The target is UPF0102 protein SAMN05661003_10262, from Thermodesulfobacteriota.

Target sequence: MSHQRLALGRWGEDCAAAYLQRRLFRILARNFRTRCGEIDLIARRGRLLLFVEVKTRSSTDYGLGQEAVTARKQQQIVRVAHQYLQSHDCDGLNPRFDVIVVCLEGGQPRLEHLTDAFGV

Starting minibinder sequence: MDEEKLEQLEKELLELLKNGEIYTIEEVIEKGNKYAEKIKEYGLDPKNKEHHNIIMILMYWISINVVKYGAPELSKLFQRIWKELFGNN

The two are predicted to dock like this:
Amino acid sequence: MSHQRLALGRWGEDCAAAYLQRRLFRILARNFRTRCGEIDLIARRGRLLLFVEVKTRSSTDYGLGQEAVTARKQQQIVRVAHQYLQSHDCDGLNPRFDVIVVCLEGGQPRLEHLTDAFGV
Amino acid sequence: MDEEKLEQLEKELLELLKNGEIYTIEEVIEKGNKYAEKIKEYGLDPKNKEHHNIIMILMYWISINVVKYGAPELSKLFQRIWKELFGNN
């Protein structure tokens, strides 16, 4: 593993967390893992509880018709989210599944927040 | 290029990315300019893989702060430094 690969993954999550915090979300967990999989960020603002998948792209990959999170990955994330809800006091909260895409486009960081992005 | 200087520069840049560090807009501008000037002074070549990786540590750190603050001056800082360091290729 090169330092570049580790830095890119950490960079994407840091950007997404900063983005959410600027919008008054509190980050409750990063890289929440169960036997079923992992959720990149879990965040809360009022009654809204976000389960967030973070995608990072190098600059030119953005133009390749990027795919949404696959149905299989969505189901995995939903299962992990249910485990979070069962192990934490989340009464009265409204869960939502979001995707945040982060990339550097030659001379500008770019972030796209896809709210309520799962079709389940 | 002096390998000790390169290693020291990389170490300093990686410390900017340490979890929990908070920088004001003024500090981001000051440190961003400082390290961009060091990168140019040391002659790092963005076509060299090792040098490119070091340059990207700085750009990642500035970009995190661009997102955090949403401040136009940080976006302009990022764009200027990007052009200076990659536009000379």
């Amino acid at each position: 593993m090169s330092h570049q690969r580790l830095a890119l993954g950490r960079w994407g999550e840091d950007c997404a967390a900063a983005y959410l915090q600027r919008r008054l979300f509190r980050i409750l967990a990063r890289n929440f893992r169960t036997r079923c999989g992992e959720i990149d960020l879990i965040a809360r603002r009022g009654r809204l509880l976000l389960f967030v998948e973070v995608k990072t792209r190098s600059s030119t990959d953005y133009g390749l018709g990027q795919e949404a999170v696959t149905a299989r990955k969505q189901q995995q994330i939903v299962r992990v989210a249910h485990q979070y809800l069962q192990s934490h006091d989340c009464d009265g909260l409204n869960p939502r599944f979001d995707v945040i895409v982060v990339c550097l486009e030659g001379g500008q960081p770019r972030l796209e927040h896809l709210t309520d992005a799962f079709g389940v | 290029m002096d390998e000790e200087k390169l290693e020291q520069l990389e170490k300093e840049l990686l410390e900017l990315l340490k979890n929990g560090e908070i920088y004001t807009i003024e500090e981001v501008i000051e440190k961003g300019n400082k390290y961009a000037e060091k990168i140019k002074e040391y002659g790092l070549d963005p076509k060299n893989k090792e040098h490119h990786n070091i340059i990207m540590i700085l750009m990642y750190w500035i970009s995190i702060n661009v997102v955090k603050y949403g401040a136009p001056e940080l976006s302009k800082l990022f764009q200027r430094i990007w052009k200076e360091l990659f536009g000379n290729n």

All structures and outcomes are computed rather than measured, with each effect drawn from comparing predicted interfaces.

In the binder, Asn19 makes no steady target contact, while Trp82 rests against target Gly107. Do Asn19→Lys and Trp82→Tyr improve binding, or are they a liability? Neither; the pair is predicted to be neutral, and the starting design remains the baseline. Tyr82 keeps the Gly107 contact, suggesting that a smaller ring can serve here.

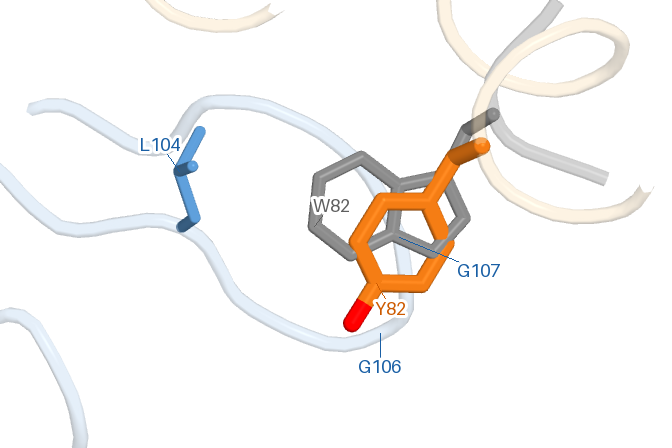
Trp82→Tyr near target Gly107, with the old side chain gray, the new one orange and target residues blue. Dashes in these pictures mark polar contacts in a single prediction; a bond that most other predictions lack is treated as absent in the text.

Binder loop residue Gly70 grazes target Arg22. Does a mutant combining Gly70→Tyr with Trp82→Gln bind more tightly or more loosely than the baseline? More loosely, by prediction. It has no reliable bound pose, so neither substitution can be singled out.

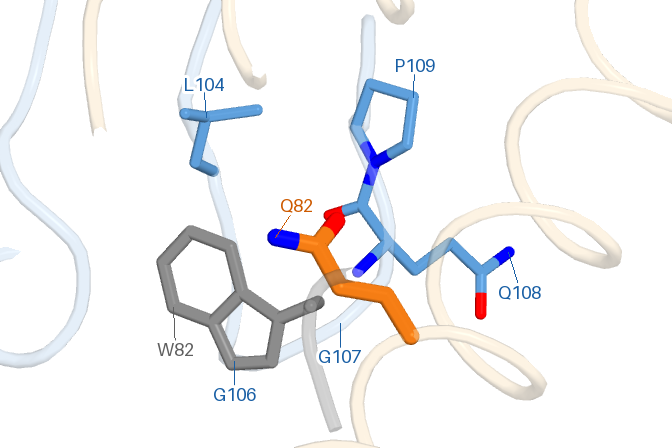
Trp82→Gln, overlaid on the earlier pose, near target Gly106 and Gly107.

Binder Asn53 touches target Gln4, and binder Val67 meets target Ala18 and Tyr19. Do Asn53→Asp and Val67→Glu leave binding unchanged? No, predicted binding goes down, and the binder's placement becomes uncertain. A charge on the nonpolar patch facing position 67 may be costly, though either substitution could contribute.

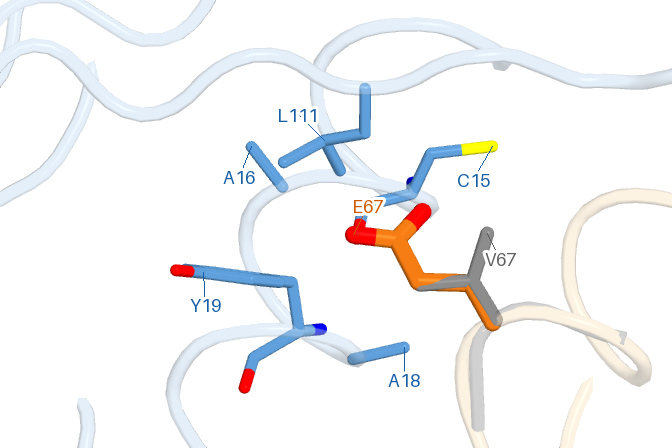
Val67→Glu, overlaid on the earlier pose, near target Ala18 and Tyr19.

Binder Ile64, a turn from Val67 on helix 3, contacts target Trp11 and Asp14. Do Ile64→Thr and Val67→Ile affect binding? They seem to: predicted binding weakens. No dependable pose emerges to explain why.

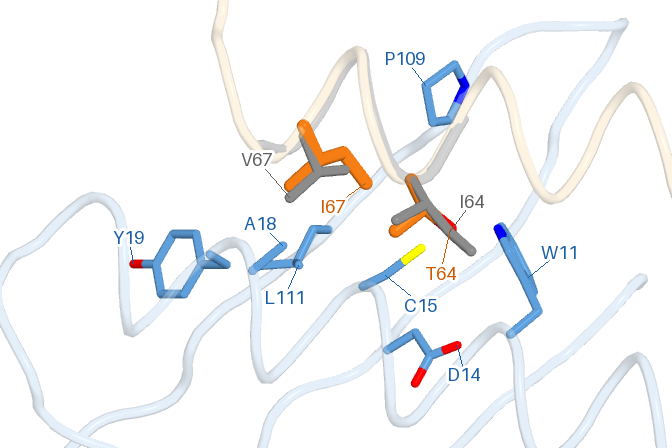
Ile64→Thr and Val67→Ile near target Trp11, Asp14, Ala18 and Tyr19.

Binder Val66 sits against target Pro109. Does Val66→Phe tend to improve or spoil binding? It tends to spoil it in the prediction, which cannot place the binder with confidence. The ring may be too bulky for this spot.

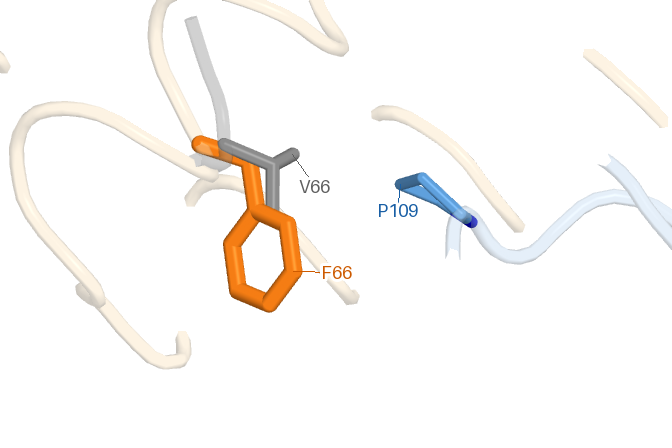
Val66→Phe beside target Pro109.

Neither Lys18 nor Asn19, on the binder's first helix, steadily touches the target. Is the mutant with Lys18→Phe and Asn19→Glu worth pursuing? Yes, it is predicted to bind better and becomes the baseline. Phe18 lies against target Leu6, Ala7 and Arg10, and its backbone hydrogen-bonds to Arg10. Glu19 makes no steady contact, so the ring's added packing is the likelier cause, although the two change together.

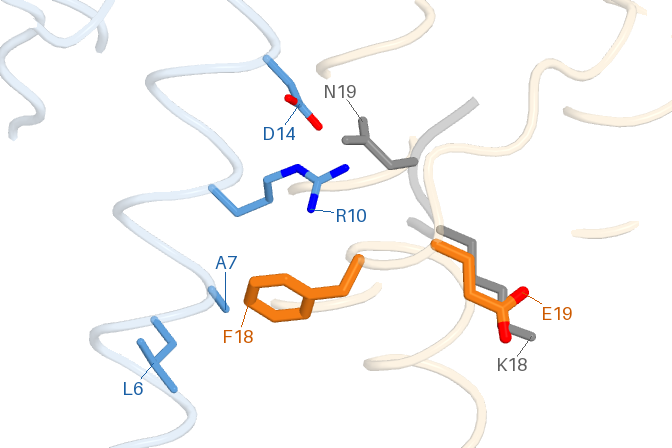
Lys18→Phe and Asn19→Glu near target Leu6, Ala7 and Arg10.

Binder Val67 now contacts target Cys15, Ala18, Tyr19 and Leu111, while binder Lys68 brushes target Ala18 and Arg22. Do Val67→Ile and Lys68→Arg improve binding, or are they a liability? They improve predicted binding, and both join the baseline. Their partners stay the same. Isoleucine may fill the nonpolar patch more fully in this background, but its effect is not isolated.

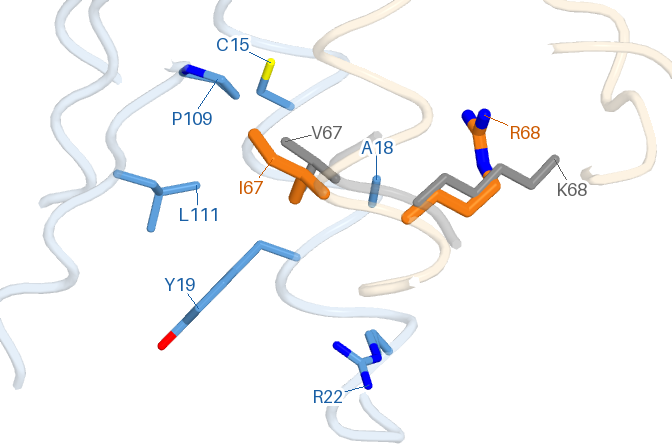
Val67→Ile and Lys68→Arg near target Cys15, Ala18, Tyr19 and Arg22.

Binder Glu50 has no steady partner, whereas Ile64 touches target Trp11 and Asp14. Do Glu50→Lys and Ile64→Thr make binding tighter or looser? Neither; the mutant is expected to bind about as well and is not kept. Thr64 retains only Asp14, but a new hydrogen bond from the backbone of binder Tyr60 to target Trp11 may compensate.

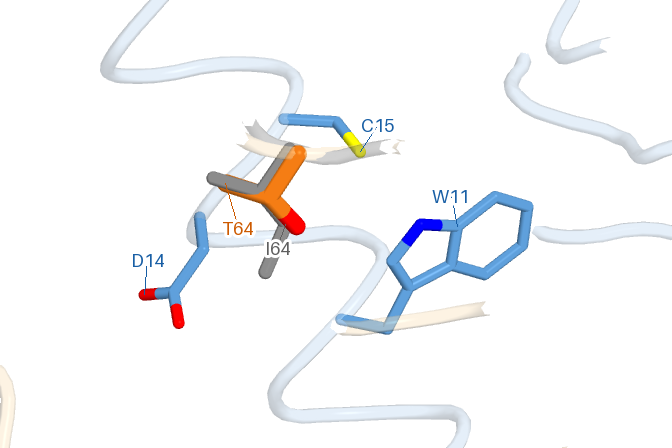
Ile64→Thr near target Trp11, Asp14 and Cys15.

Binder Phe18 covers target Leu6, Ala7 and Arg10, and binder Met56 just reaches target Leu104. Do Phe18→Tyr and Met56→Glu leave binding unchanged? No, computed binding goes down. Tyr18 trades packing against Leu6 and Ala7 for hydrogen bonds to their backbones, and Glu56 hydrogen-bonds to target Gln4. Together, these bonds may not repay the cost of drawing polar groups out of water.

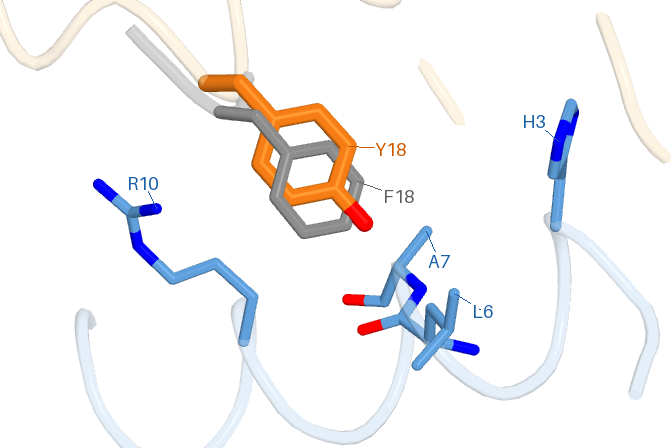
Phe18→Tyr near target Leu6, Ala7 and Arg10.

Binder Tyr60 nestles among target Ala7, Leu8, Trp11 and Leu104, while binder Arg68 skims target Ala18 and Arg22. Do Tyr60→Trp and Arg68→Tyr affect binding? They seem to: modelled binding weakens. Trp60 keeps the same neighbours and Tyr68 leans on target Ala18, so the contacts offer no clear explanation.

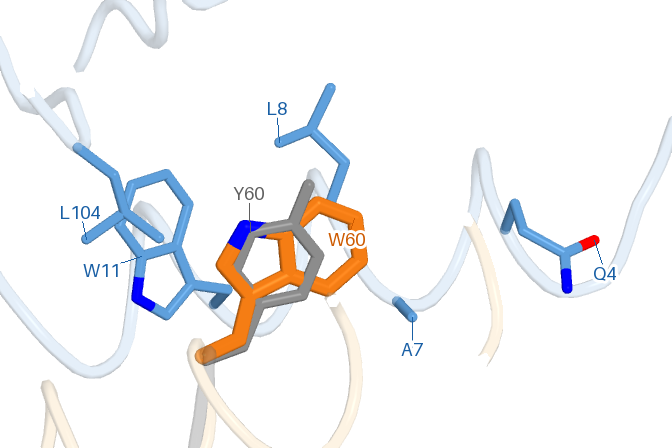
Tyr60→Trp near target Ala7, Leu8, Trp11 and Leu104.

Ile57, on binder helix 3, has no steady target contact. Does Ile57→Tyr tend to improve or spoil binding? It tends to improve predicted binding and enters the baseline. Tyr57 reaches target His3, Gln4 and Ala7 and hydrogen-bonds to the Gln4 backbone. Its long, hydroxyl-tipped side chain probably spans a gap that isoleucine cannot.

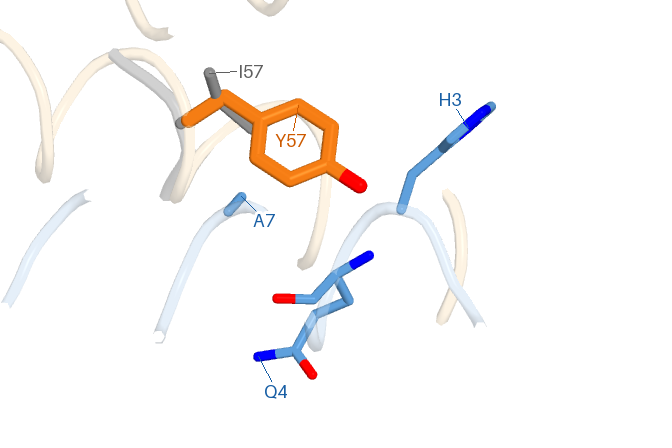
Ile57→Tyr near target His3, Gln4 and Ala7.

Binder Tyr57 holds those contacts, while Gln79 lightly touches target Gly107 and Gln108. Is the mutant with Tyr57→Leu and Gln79→Ile worth pursuing? No, it is predicted to bind far worse. Ile79 settles against target Gln108, but Leu57 only grazes target Ala7. Losing tyrosine's packing and hydrogen bond is the likely cause.

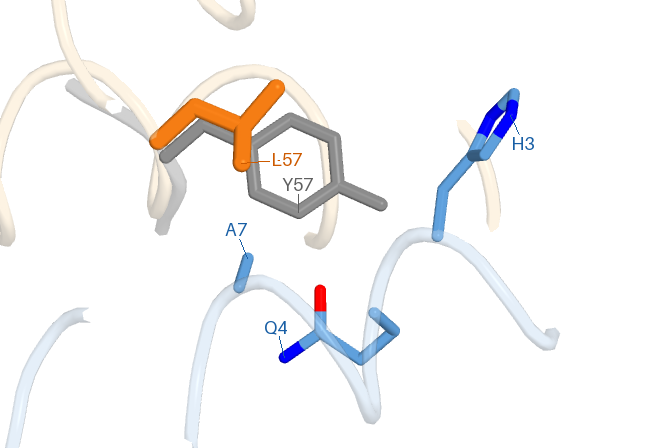
Tyr57→Leu near target His3, Gln4 and Ala7.

Binder Phe18 still rests on target Leu6, Ala7 and Arg10. Does Phe18→Tyr alone improve binding, or is it a liability? Neither; it is neutral in the prediction, and Phe18 stays. Tyr18 preserves the packing and adds a hydrogen bond to the Ala7 backbone. This casts suspicion on Met56→Glu in the earlier pairing, though the baseline has since changed.

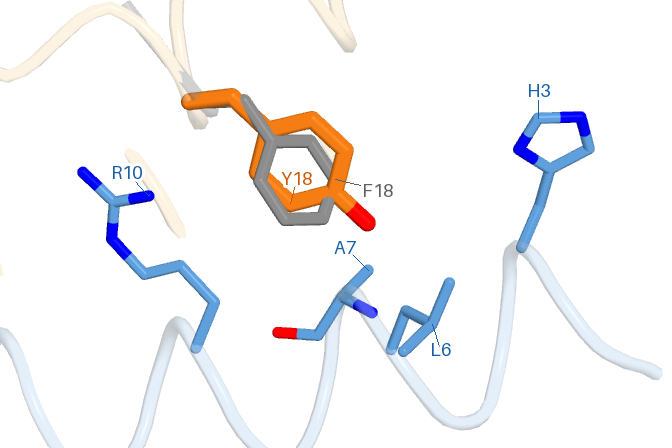
Phe18→Tyr near target His3, Leu6, Ala7 and Arg10.

Tyr23 lies in a binder loop without steady target contact. Does the Tyr23→Asp mutant bind more tightly or more loosely? Far more loosely, by prediction. Asp23 has no steady partner either, yet binder Leu17 loses target Ala7 and binder Phe18 loses target Arg10. The tyrosine may help hold the first helix in position.

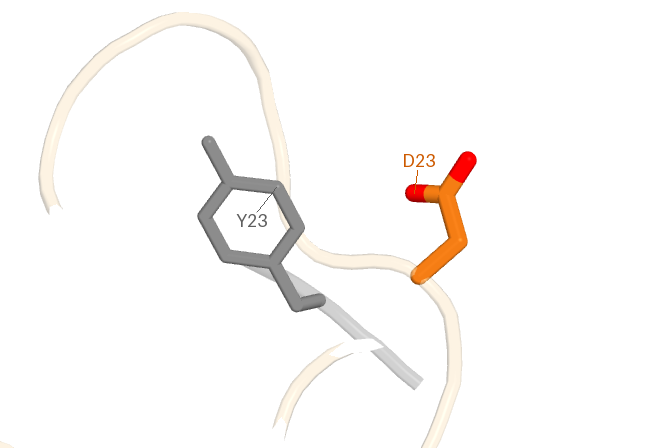
Tyr23→Asp, with no target residue close enough to draw.

Binder Asn53 meets target Gln4, and binder Trp82 spans target Gly106 and Gly107. Do Asn53→Asp and Trp82→Phe leave binding unchanged? No, predicted binding goes down. Asp53 keeps Gln4, but Phe82 reaches only Gly107. The smaller ring, the new charge or both could be responsible.

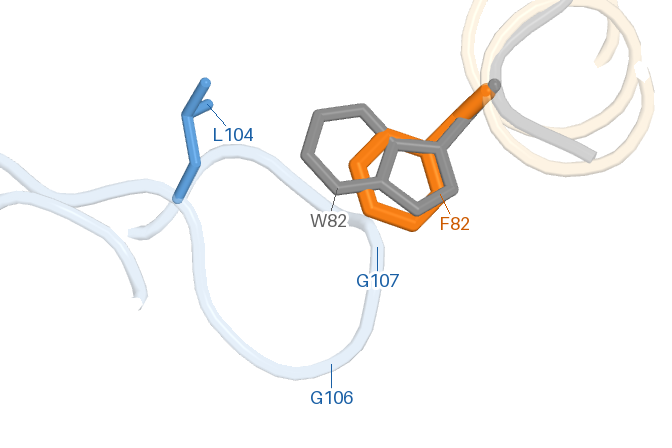
Trp82→Phe near target Leu104, Gly106 and Gly107.

Binder Leu14 touches target His3, and binder Trp82 covers the same two glycines. Do Leu14→Thr and Trp82→Tyr affect binding? They seem to: computed binding weakens. Thr14 lets go of His3, Tyr82 keeps only target Gly107, and binder Tyr57 loses its hold on target Gln4. Several losses probably add up.

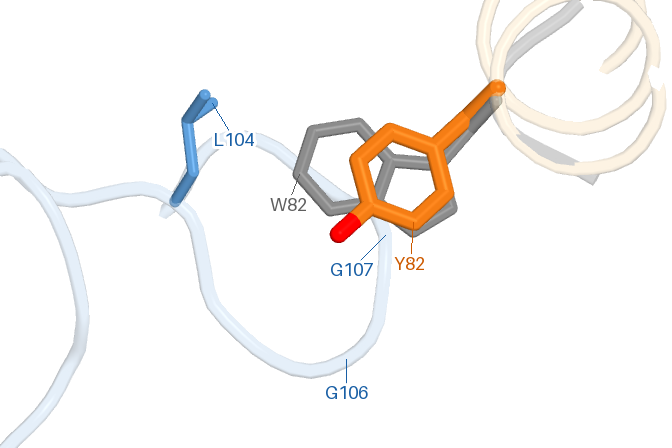
Trp82→Tyr near target Leu104, Gly106 and Gly107.

Binder Val66 still adjoins target Pro109. Does Val66→Tyr tend to improve or spoil binding? It tends to spoil predicted binding, even though Tyr66 keeps that contact. Taken with the phenylalanine mutant, this suggests that a compact side chain fits better than a ring.

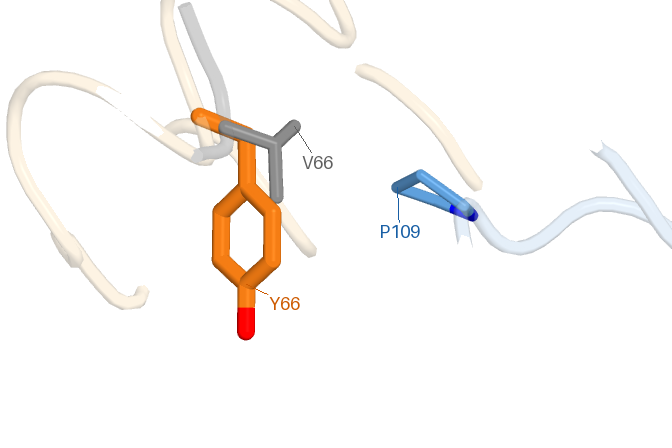
Val66→Tyr beside target Pro109.

Binder Tyr23 has no steady target partner, while Ile67 contacts target Cys15, Ala18 and Tyr19. Is the mutant with Tyr23→Ser and Ile67→Val worth pursuing? No, it is expected to bind far worse. Val67 loses Cys15, binder Leu17 and Phe18 lose target Ala7, and Phe18's hydrogen bond to target Arg10 disappears. This again suggests a supporting role for Tyr23, though both substitutions may matter.

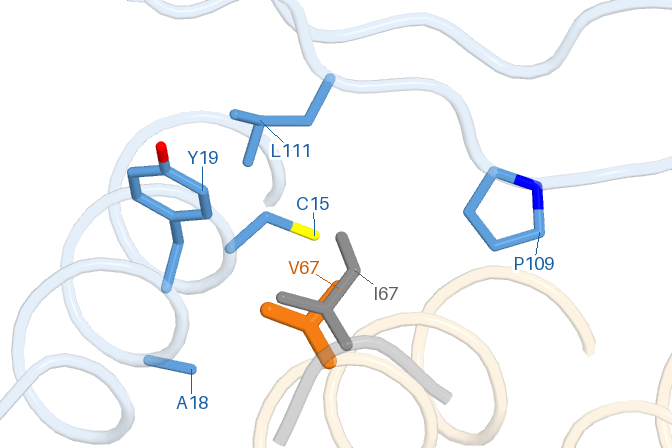
Ile67→Val near target Cys15, Ala18 and Tyr19.

Binder Ile64 lies against target Trp11 and Asp14. Does Ile64→Thr alone improve binding, or is it a liability? Neither; it is predicted to be neutral, and Ile64 stays. Thr64 gives up Trp11, perhaps offset once more by a hydrogen bond to that residue from the backbone of binder Tyr60.

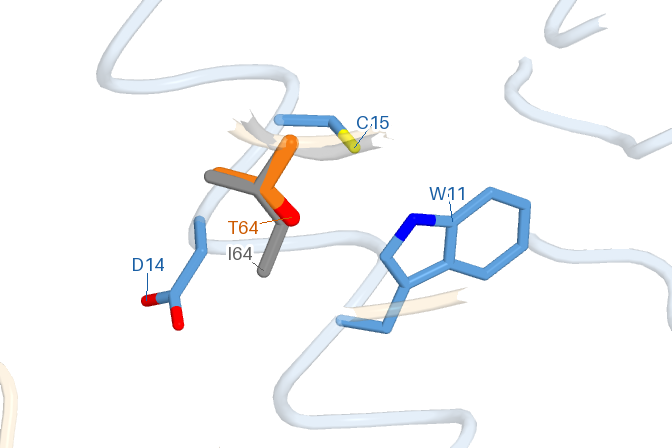
Ile64→Thr near target Trp11, Asp14 and Cys15.

The best design overall carries Lys18→Phe, Asn19→Glu, Ile57→Tyr, Val67→Ile and Lys68→Arg. It is predicted to bind far better than the start, with a confidently modelled interface.

Final sequence: MDEEKLEQLEKELLELLFEGEIYTIEEVIEKGNKYAEKIKEYGLDPKNKEHHNIIMYLMYWISINVIRYGAPELSKLFQRIWKELFGNN

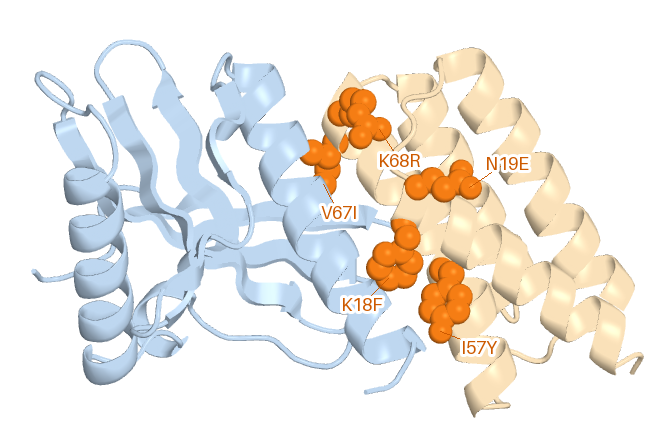
The final complex, target pale blue and binder pale orange, with side chains that differ from the start as orange spheres.

The predictions favor a largely aromatic and nonpolar binding face centred on helix 3. There, Tyr57 reaches target His3, Gln4 and Ala7; binder Tyr60 and Ser63 engage target Trp11 through packing and a hydrogen bond, respectively; and binder Ile67 covers target Cys15, Ala18 and Tyr19. Position 64 accepts isoleucine or threonine in the later baselines. Binder helix 1 extends the face with Leu14, Leu17 and either phenylalanine or tyrosine at 18, while Phe78 and Trp82 on helix 4 cover the target loop around Gly107.

The predictions disfavor rings at binder position 66, shorter aliphatic side chains at 57, and small polar replacements for Tyr23, which appears to support the interface indirectly. Acidic residues at 53, 56 and 67, tryptophan at 60 and smaller residues at 14 and 82 also warrant caution, although that evidence comes only from paired substitutions.